The surface that this nanobody covered on its target, a bacterial TfoX N-terminal domain-containing protein, was mostly loop. Clusters of acidic side chains lay between a proline-rich stretch and a helix bearing two aromatic rings. Every effect on binding described here, like every structure, was predicted by computation rather than measured.

The target sequence: MSSDPGFLEYVLDQLAMGPELEHKRLFGEYGLWLDGRIVALVCDDQLLVKPTDAGRELLGGAPPEVPPYPEARGWLLVEDLDDGEALRRLLRGTAAALPVAKGRKTRR

The starting nanobody: QVQLVESGGALVQPGGSLRLSCAASGFTSSIYRIRWYRQAPGKEREWVAGINKASSYTSYEDSVKGRFTISRDDARNTVYLQMNSLKPEDTAVYYCAAKTREQLRYYNGPDYWGQGTQVTVSS

Predicted complex (target, then binder):
Amino acid sequence: MSSDPGFLEYVLDQLAMGPELEHKRLFGEYGLWLDGRIVALVCDDQLLVKPTDAGRELLGGAPPEVPPYPEARGWLLVEDLDDGEALRRLLRGTAAALPVAKGRKTRR
Amino acid sequence: QVQLVESGGALVQPGGSLRLSCAASGFTSSIYRIRWYRQAPGKEREWVAGINKASSYTSYEDSVKGRFTISRDDARNTVYLQMNSLKPEDTAVYYCAAKTREQLRYYNGPDYWGQGTQVTVSS
């Protein structure tokens, strides 16, 4: 049985980004995508943001870094989940710092 | 020494209330979260409730939702479980478990566990 997504629901409610932020179950955890890029994992009552220098700066320079699976490098733990604007800035800043997918072009 | 000490377990009649305490001491790394678990005779230990220390997020197993409330007193380094409308099915040894920020650095870093406190709900 898939686990009750109560923590996931809390995170999504705090983010309030609607369909812009996609989520999918990944084995025993959830992935969050923004503009086709994975920006975070949600597991075990933890929001883990893909590490970037921008994310570290937005979180105040020294967030705990937590490996989300065996042998992974640490991802950035977000401890304060009660500030939706800060969470949105963090996820958007993370997406902006990640490479654009090969073969895709964004035009405005 | 690092310790978690549960207290408040007692014999109580159905419909009664108890408040359990989980007092933490000796931790050099800050606690990230505390969870309550319980184990009834002959059963596996099960999760009951959890609290993250840096946010307002709290969580409960479905069978206790609306009856149990987890809360914290950071000045006393203590977490509480207020248990109302107790039922015979709530009879168990209740344990608290803490995960520190240092333990988060390791994949599946182990929790610290208390020794448990007995709750018995019986006529």
């Amino acid at each position: 049985m898939s686990s009750d997504p109560g923590f996931l629901e809390y995170v999504l409610d705090q983010l309030a980004m609607g369909p812009e932020l996609e989520h999918k179950r990944l084995f025993g955890e959830y992935g969050l995508w923004l503009d086709g890029r994975i920006v975070a994992l949600v597991c075990d009552d933890q929001l883990l943001v893909k590490p970037t220098d921008a994310g570290r700066e937005l979180l105040g320079g020294a967030p705990p870094e937590v490996p989300p699976y065996p042998e992974a490098r640490g991802w950035l733990l977000v401890e304060d989940l009660d500030d939706g604007e800060a969470l949105r800035r963090l996820l958007r800043g993370t997406a902006a710092a990640l490479p654009v997918a090969k073969g895709r072009k964004t035009r405005r | 020494q690092v310790q978690l000490v549960e207290s408040g377990g007692a014999l109580v009649q159905p419909g009664g209330s108890l408040r359990l305490s989980c007092a933490a001491s000796g931790f050099t790394s800050s606690i990230y979260r505390i969870r309550w678990y319980r184990q009834a005779p002959g059963k596996e230990r099960e999760w009951v409730a959890g609290i993250n220390k840096a946010s307002s997020y709290t969580s409960y197993e479905d069978s206790v939702k609306g009856r149990f409330t987890i809360s914290r007193d950071d000045a006393r380094n203590t977490v509480y479980l207020q248990m109302n409308s107790l039922k015979p099915e709530d009879t168990a040894v209740y344990y608290c478990a803490a995960k520190t920020r240092e333990q988060l650095r390791y994949y599946n870093g182990p929790d610290y566990w208390g020794q448990g406190t007995q709750v018995t709900v019986s006529s």

Numbering runs sequentially along each chain, without an antibody scheme. The nanobody's first binding loop, CDR1, faced target Asp44 and Asp45. CDR2 reached the helix around target Phe7 and the acidic run from Glu79 to Asp82, while CDR3 extended to target Pro68, Tyr69 and Pro70. Each variant was made from the best design so far, the parent, and compared with it.

The first variant was Tyr57Leu + Ser59Phe, in CDR2. Tyr57 had rested against target Gly6, Phe7 and Tyr10 and hydrogen-bonded to the Phe7 backbone, while Ser59 had no lasting contact. The pair ranked far worse, and the nanobody could no longer be placed reliably. Leucine lacks tyrosine's flat ring and hydroxyl, a plausible loss at the helix, though the bulky new phenylalanine may also have interfered.

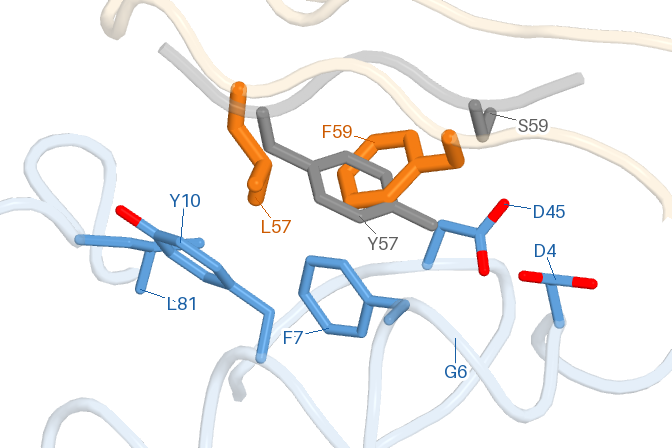
Tyr57Leu + Ser59Phe, with old side chains in gray, new ones in orange, and target residues including Gly6, Phe7 and Tyr10 in blue. In every panel, a dashed line is a polar contact in that particular model; the description keeps to bonds found in a majority of the models.

Arg33Asn + Arg35Thr changed two CDR1 arginines. Both had formed salt bridges with target Asp44; Arg33 also bonded to its backbone, and Arg35 also paired with Asp45. This variant ranked far worse than the parent. No dependable pose emerged, probably because two short, neutral side chains could neither reach the aspartates nor balance their charge.

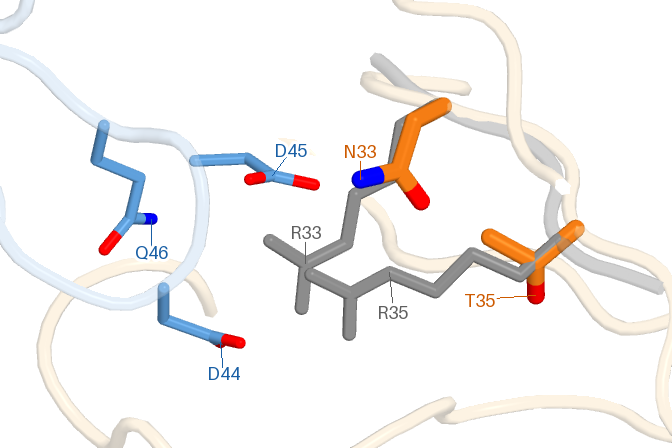
Arg33Asn + Arg35Thr, laid onto the parent's pose beside target Asp44, Asp45 and Gln46.

Leu104Asp altered a CDR3 residue that had only grazed target Gln46, Glu65, Val66, Pro67 and Leu77. The single swap ranked far worse and left the binding pose uncertain. A carboxylate is costly to remove from water, and it likely suited neither the nonpolar neighbors nor the negative Glu65.

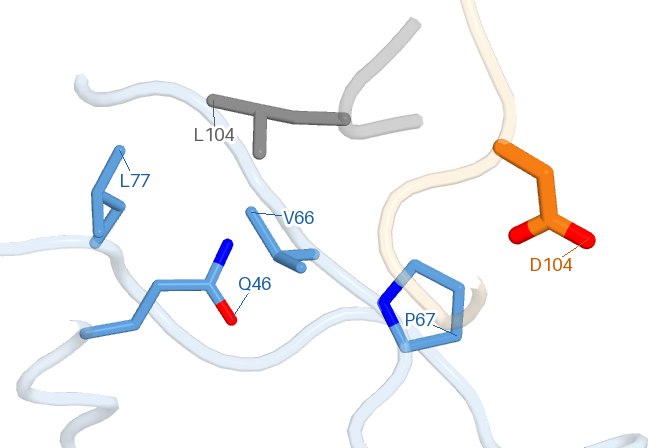
Leu104Asp among target Gln46, Val66, Pro67 and Leu77.

In Ile34Met + Ala54Ser + Thr100Asp, only Ala54 had been in steady contact, with target Glu79. Together the swaps ranked far worse. With no trustworthy pose, the contacts offered no explanation. Added negative charge near an acidic surface, or disturbed packing inside the nanobody, could have been responsible.

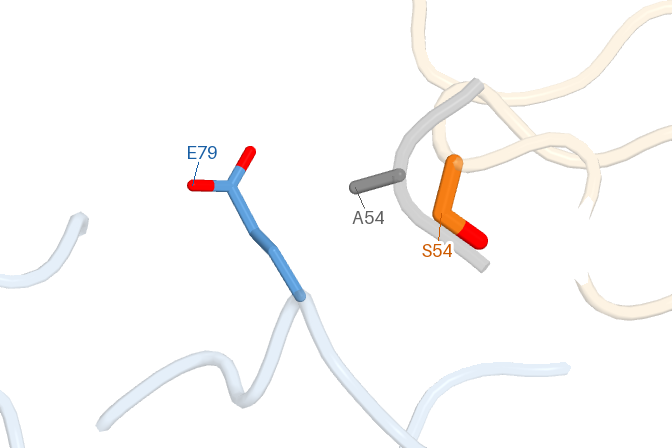
Ala54Ser beside target Glu79.

Next came Tyr32Leu + Ser56Arg. Tyr32 had lain against target Gln46, Leu77 and Glu79 and bonded to the Asp45 backbone, while Ser56 held target Asp82 through both backbone and side chain. The result ranked worse. Leu32 kept only Leu77 and Glu79, Arg56 kept only the backbone bond, and nanobody Tyr106 replaced Tyr107 against target Tyr69 and Pro70. The lost hydrogen bonds at either swapped position may have mattered.

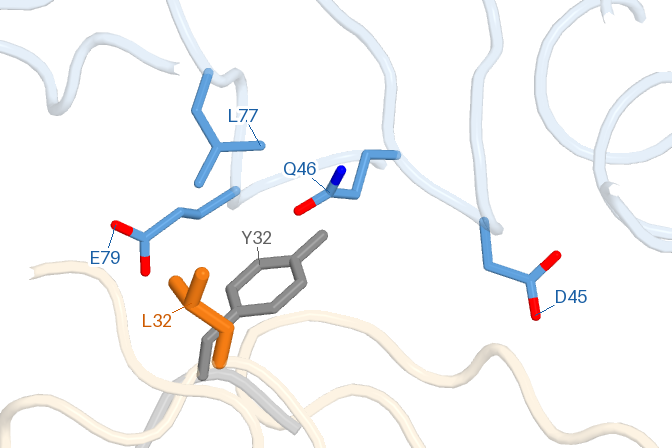
Tyr32Leu with target Asp45, Gln46, Leu77 and Glu79.

Asn52Arg lengthened a CDR2 residue that had just brushed target Phe7 and Asp45. It ranked better and became the parent. Arg52 pressed against both residues and hydrogen-bonded to the Asp45 backbone, and nanobody Ser55 gained a bond to target Asp82. The long, positive side chain apparently filled a gap in acidic surroundings, outweighing the loss of Arg33's links to target Asp44 and Tyr32's contact with target Gln46.

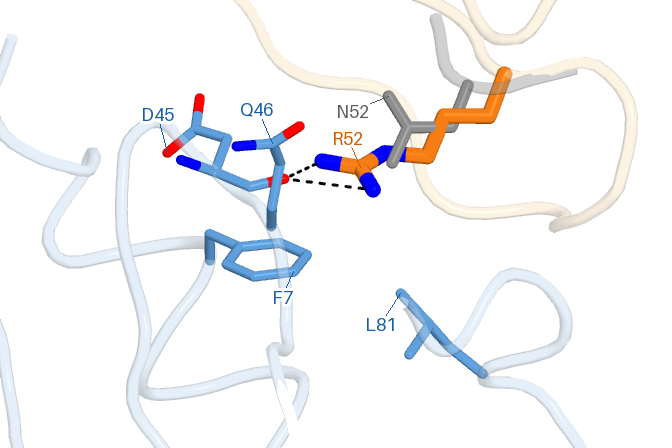
Asn52Arg near target Phe7, Asp45, Gln46 and Leu81.

Tyr32Phe + Thr58Ile + Glu102Leu followed. Tyr32 now leaned on target Leu77 and Glu79, and the other two had no regular partner. This combination ranked worse. Phe32 kept its neighbors and added target Gln46, and nanobody Arg33 regained its bond to the Asp44 backbone, so the contacts did not account for the decline.

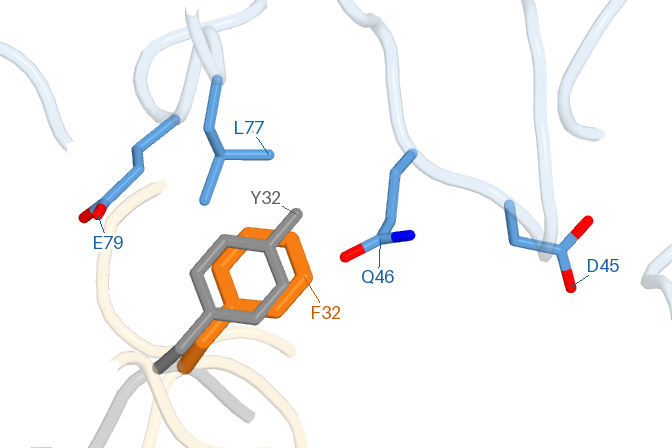
Tyr32Phe beside target Asp45, Gln46, Leu77 and Glu79.

Tyr32Ile + Ala54Tyr changed two residues that touched target Glu79, with Tyr32 also on Leu77. The variant ranked worse than its parent. Ile32 hardly reached the target, and although Tyr54 still met Glu79, nanobody Arg101 stopped resting against it. Arg33 also took over Arg35's salt bridge to target Asp44. A branched side chain may have covered less than the ring at 32, or the tyrosine at 54 may have crowded its neighbors.

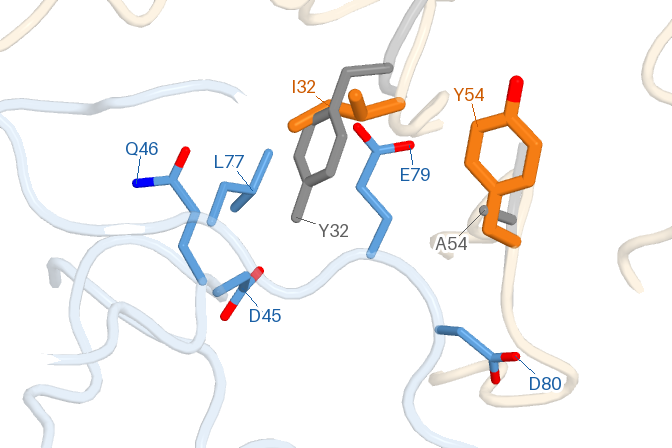
Tyr32Ile + Ala54Tyr around target Gln46, Leu77 and Glu79.

Arg105Lys exchanged one positive residue for another in CDR3, where the arginine had skimmed target Glu65 and Pro67. It ranked about the same, and the parent stayed. Lysine touched the same pair just as lightly, as expected of a conservative swap at the rim. Gains elsewhere, including a salt bridge from nanobody Arg33 to target Asp44, brought no clear benefit.

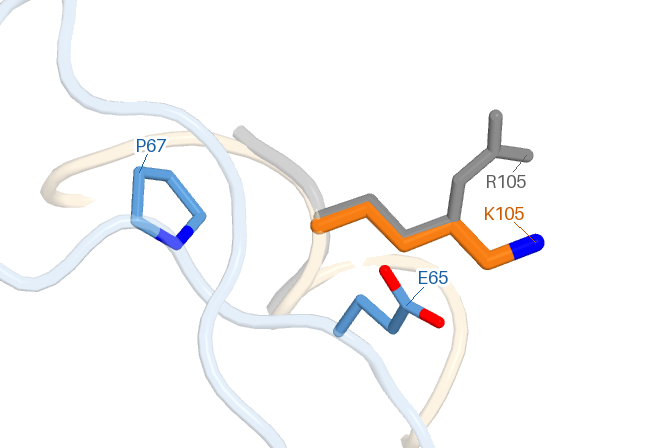
Arg105Lys next to target Glu65 and Pro67.

In Ala54Lys + Arg101Val, both old residues had contacted target Glu79. Arg101, in CDR3, supplied a salt bridge to it and also lay against target Pro64. The pair ranked better and was carried forward. Lys54 now made the Glu79 salt bridge, Val101 kept Pro64, and nanobody Leu104 and Tyr32 settled onto target Leu77 and Gln46, respectively. Moving the charge to CDR2 may have let CDR3 fit the nonpolar patch more closely, though neither swap was tested alone.

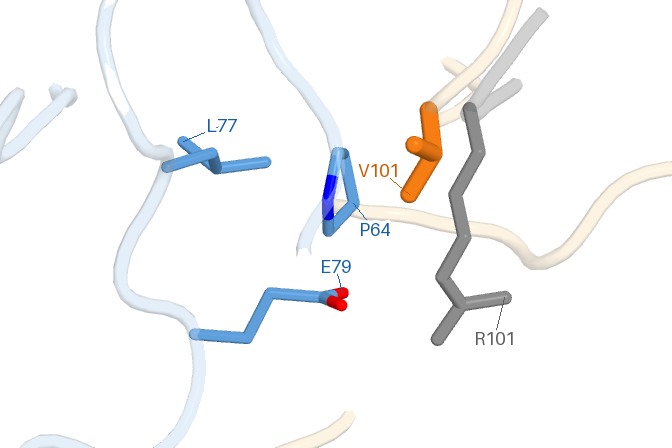
Arg101Val with target Pro64, Leu77 and Glu79.

Arg33Asp + Ser59Arg reversed a charge that by now paired with target Asp45, and replaced a serine at the edge of target Asp4. The ranking was essentially unchanged, so neither swap was kept. Asp33 had no steady partner and nanobody Arg35 lost its bridge to Asp45, but Arg59 formed its own and lay along Asp4. The new arginine seemingly compensated by reaching the same aspartate from another position.

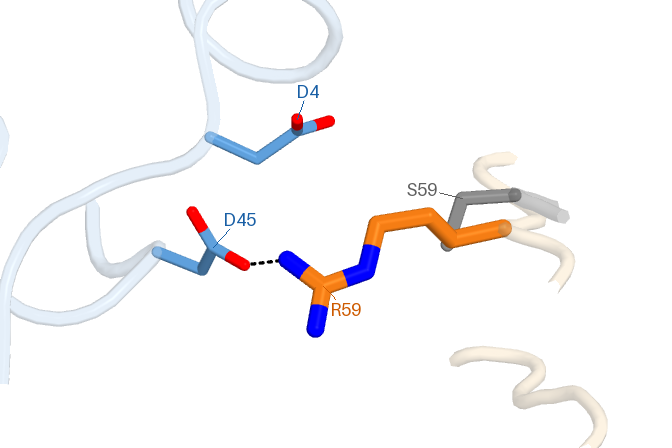
Ser59Arg with target Asp4 and Asp45.

Arg52Gln + Lys54Ala + Val101Arg restored two starting residues and put glutamine at 52. In the parent, Arg52 had touched target Phe7 and Asp45, Lys54 had paired with Glu79, and Val101 had met Pro64. This set ranked worse. Gln52 retained the Asp45 backbone bond without arginine's close packing, and Arg101 reclaimed Glu79 as nanobody Leu104 came off target Leu77. That fitted the idea that the earlier gains involved packing as well as polar bonds.

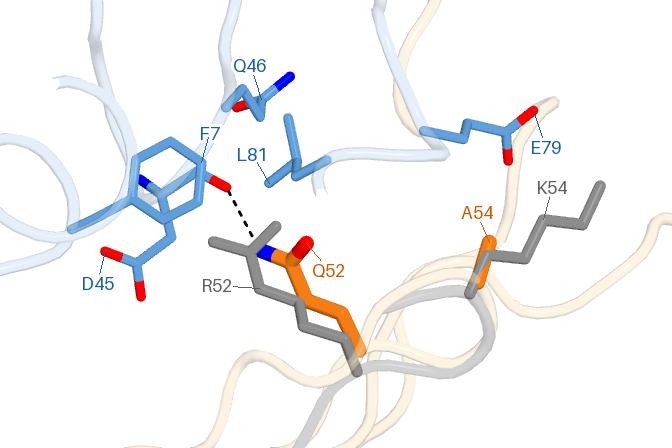
Arg52Gln + Lys54Ala near target Phe7, Asp45 and Glu79.

Lys54Tyr + Tyr107Leu replaced the lysine paired with target Glu79 and the CDR3 ring lying across target Pro68, Tyr69 and Pro70. It ranked far worse. Tyr54 touched Glu79 without a salt bridge, and Leu107 reached only Pro70. Aromatic rings stack well against prolines, so the shrunken contact was a likely cause, alongside the change at 54.

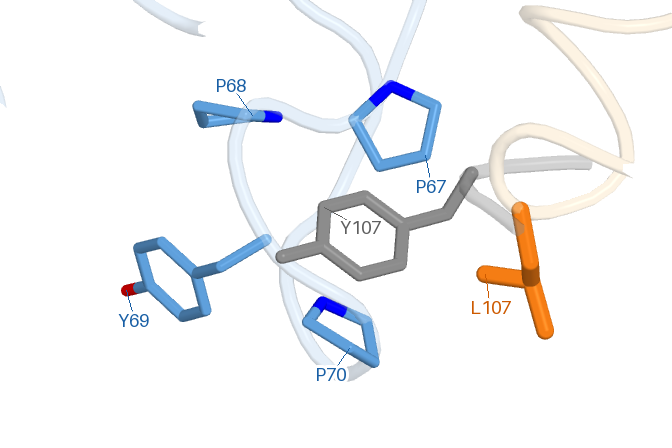
Tyr107Leu against target Pro67, Pro68, Tyr69 and Pro70.

Tyr32Phe + Lys54Ser removed the hydroxyl from a tyrosine that had bonded to the target's Asp45 backbone and contacted Gln46, Leu77 and Glu79, and it shortened the residue bridging to Glu79. The variant ranked level with the parent and was not retained. Phe32 sat against target Asp45, Gln46 and Leu77, Ser54 still touched Glu79, and nanobody Arg52 traded its packing for a bond to the target's Val78 backbone. The salt bridge was apparently either dispensable or offset by these changes.

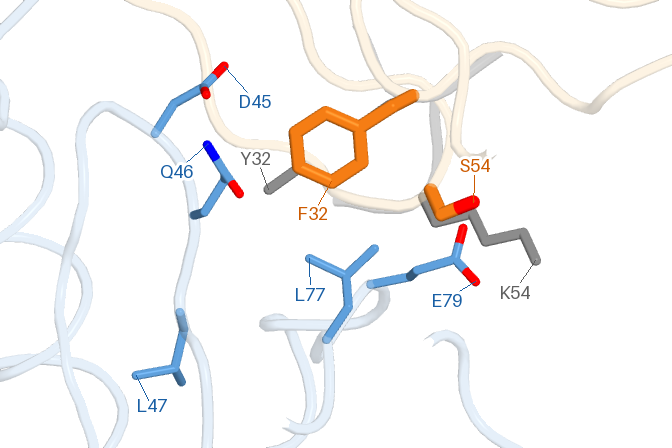
Tyr32Phe + Lys54Ser with target Asp45, Gln46, Leu77 and Glu79.

Tyr32Phe + Lys53Phe + Arg105Lys changed that same tyrosine, a lysine with no stable contact, and an arginine now resting on target Pro64. The trio ranked better and became the parent. Phe32 again met target Asp45, Gln46 and Leu77, Phe53 only brushed Glu79, and Lys105 stayed on Pro64. Nanobody Arg33 regained its salt bridge and backbone bond to target Asp44, while Arg52 left Phe7 and bonded to the Glu79 backbone. This rearranged polar network may have helped, but no single swap could be credited.

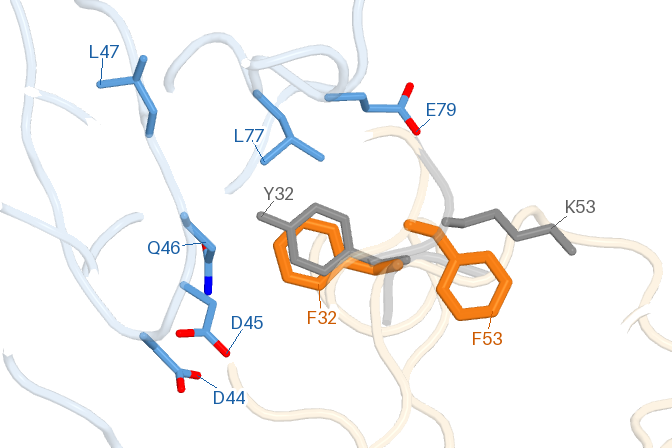
Tyr32Phe + Lys53Phe near target Asp44, Asp45, Gln46, Leu77 and Glu79.

Lys105Leu + Tyr107Met altered two CDR3 residues, one on target Pro64 and the other across Pro68, Tyr69 and Pro70. Against the new parent, it ranked worse. Leu105 spread over target Pro64, Glu65 and Val66, Met107 touched Pro67, Tyr69 and Pro70, and nanobody Val101 lost a contact with target Leu77. The wider coverage at 105 probably could not make up for losing a rigid ring, a positive charge, or both.

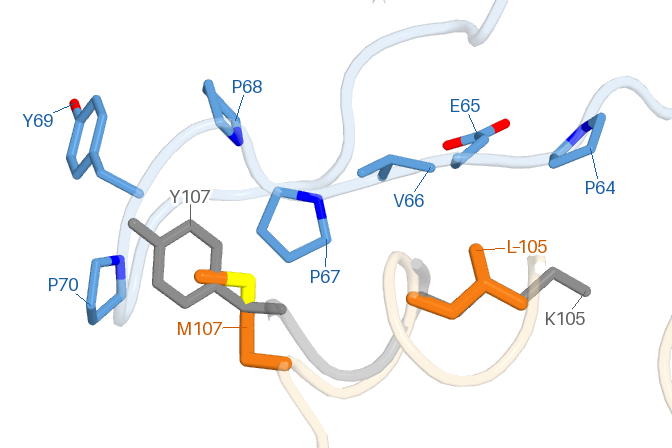
Lys105Leu + Tyr107Met along the target loop from Pro64 to Pro70.

Ser55Ile + Tyr107Met combined the same swap at the proline-rich loop with one in CDR2, where Ser55 had touched target Leu81. This variant also ranked worse. Met107 behaved as before, and Ile55 reached target Tyr10, Asp80 and Leu81, but neighboring Ser56 lost its hydrogen bonds to target Asp82. The larger side chain may have displaced that part of CDR2, although the missing ring could also explain the result.

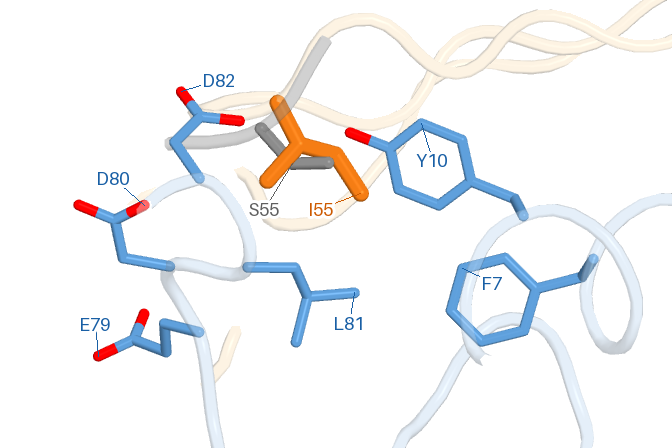
Ser55Ile among target Tyr10, Asp80, Leu81 and Asp82.

The best design overall carried Tyr32Phe + Asn52Arg + Lys53Phe + Ala54Lys + Arg101Val + Arg105Lys. It ranked far better than the starting nanobody, and its interface was predicted with confidence.

Its sequence: QVQLVESGGALVQPGGSLRLSCAASGFTSSIFRIRWYRQAPGKEREWVAGIRFKSSYTSYEDSVKGRFTISRDDARNTVYLQMNSLKPEDTAVYYCAAKTVEQLKYYNGPDYWGQGTQVTVSS

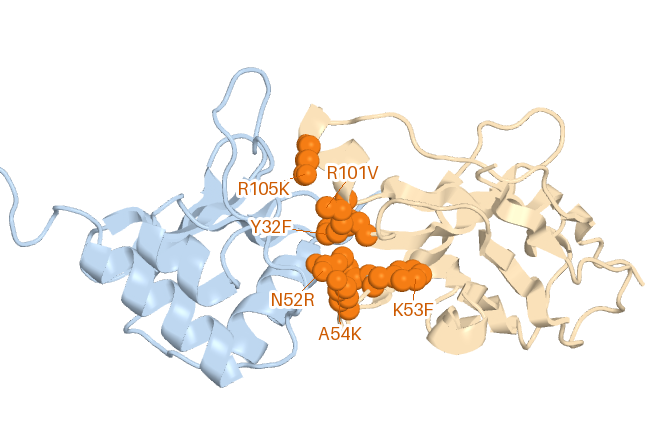
The final complex, with the target in pale blue, the nanobody in pale orange, and side chains that differ from the start as orange spheres.

Against this target, the predictions favored long, positive side chains facing the acidic loops. Nanobody Arg33, Arg35 and Arg52 gathered around target Asp44 and Asp45, and Arg52 was the only gain isolated by a single swap. The charge had some freedom to move, since losing Arg33 was tolerated when Arg59 arrived. Lysine at 54, facing target Glu79, was favored together with a compact valine at 101, though serine at 54 held level alongside Phe32.

The predictions also favored aromatic rings at three nanobody positions: 32 over target Gln46 and Leu77, Tyr57 on the helix, and Tyr107 on the proline-rich loop. Nonpolar Leu104 suited the patch around target Val66 and Leu77, and small serines at 55 and 56 suited target Leu81 and Asp82. The clearest thing to avoid was aspartate at 104. On the less certain evidence of combined swaps, predicted binding also suffered from removing Arg33 and Arg35 together, replacing any of the three rings with an aliphatic side chain, placing tyrosine at 54, or adding bulk at 55 or 56.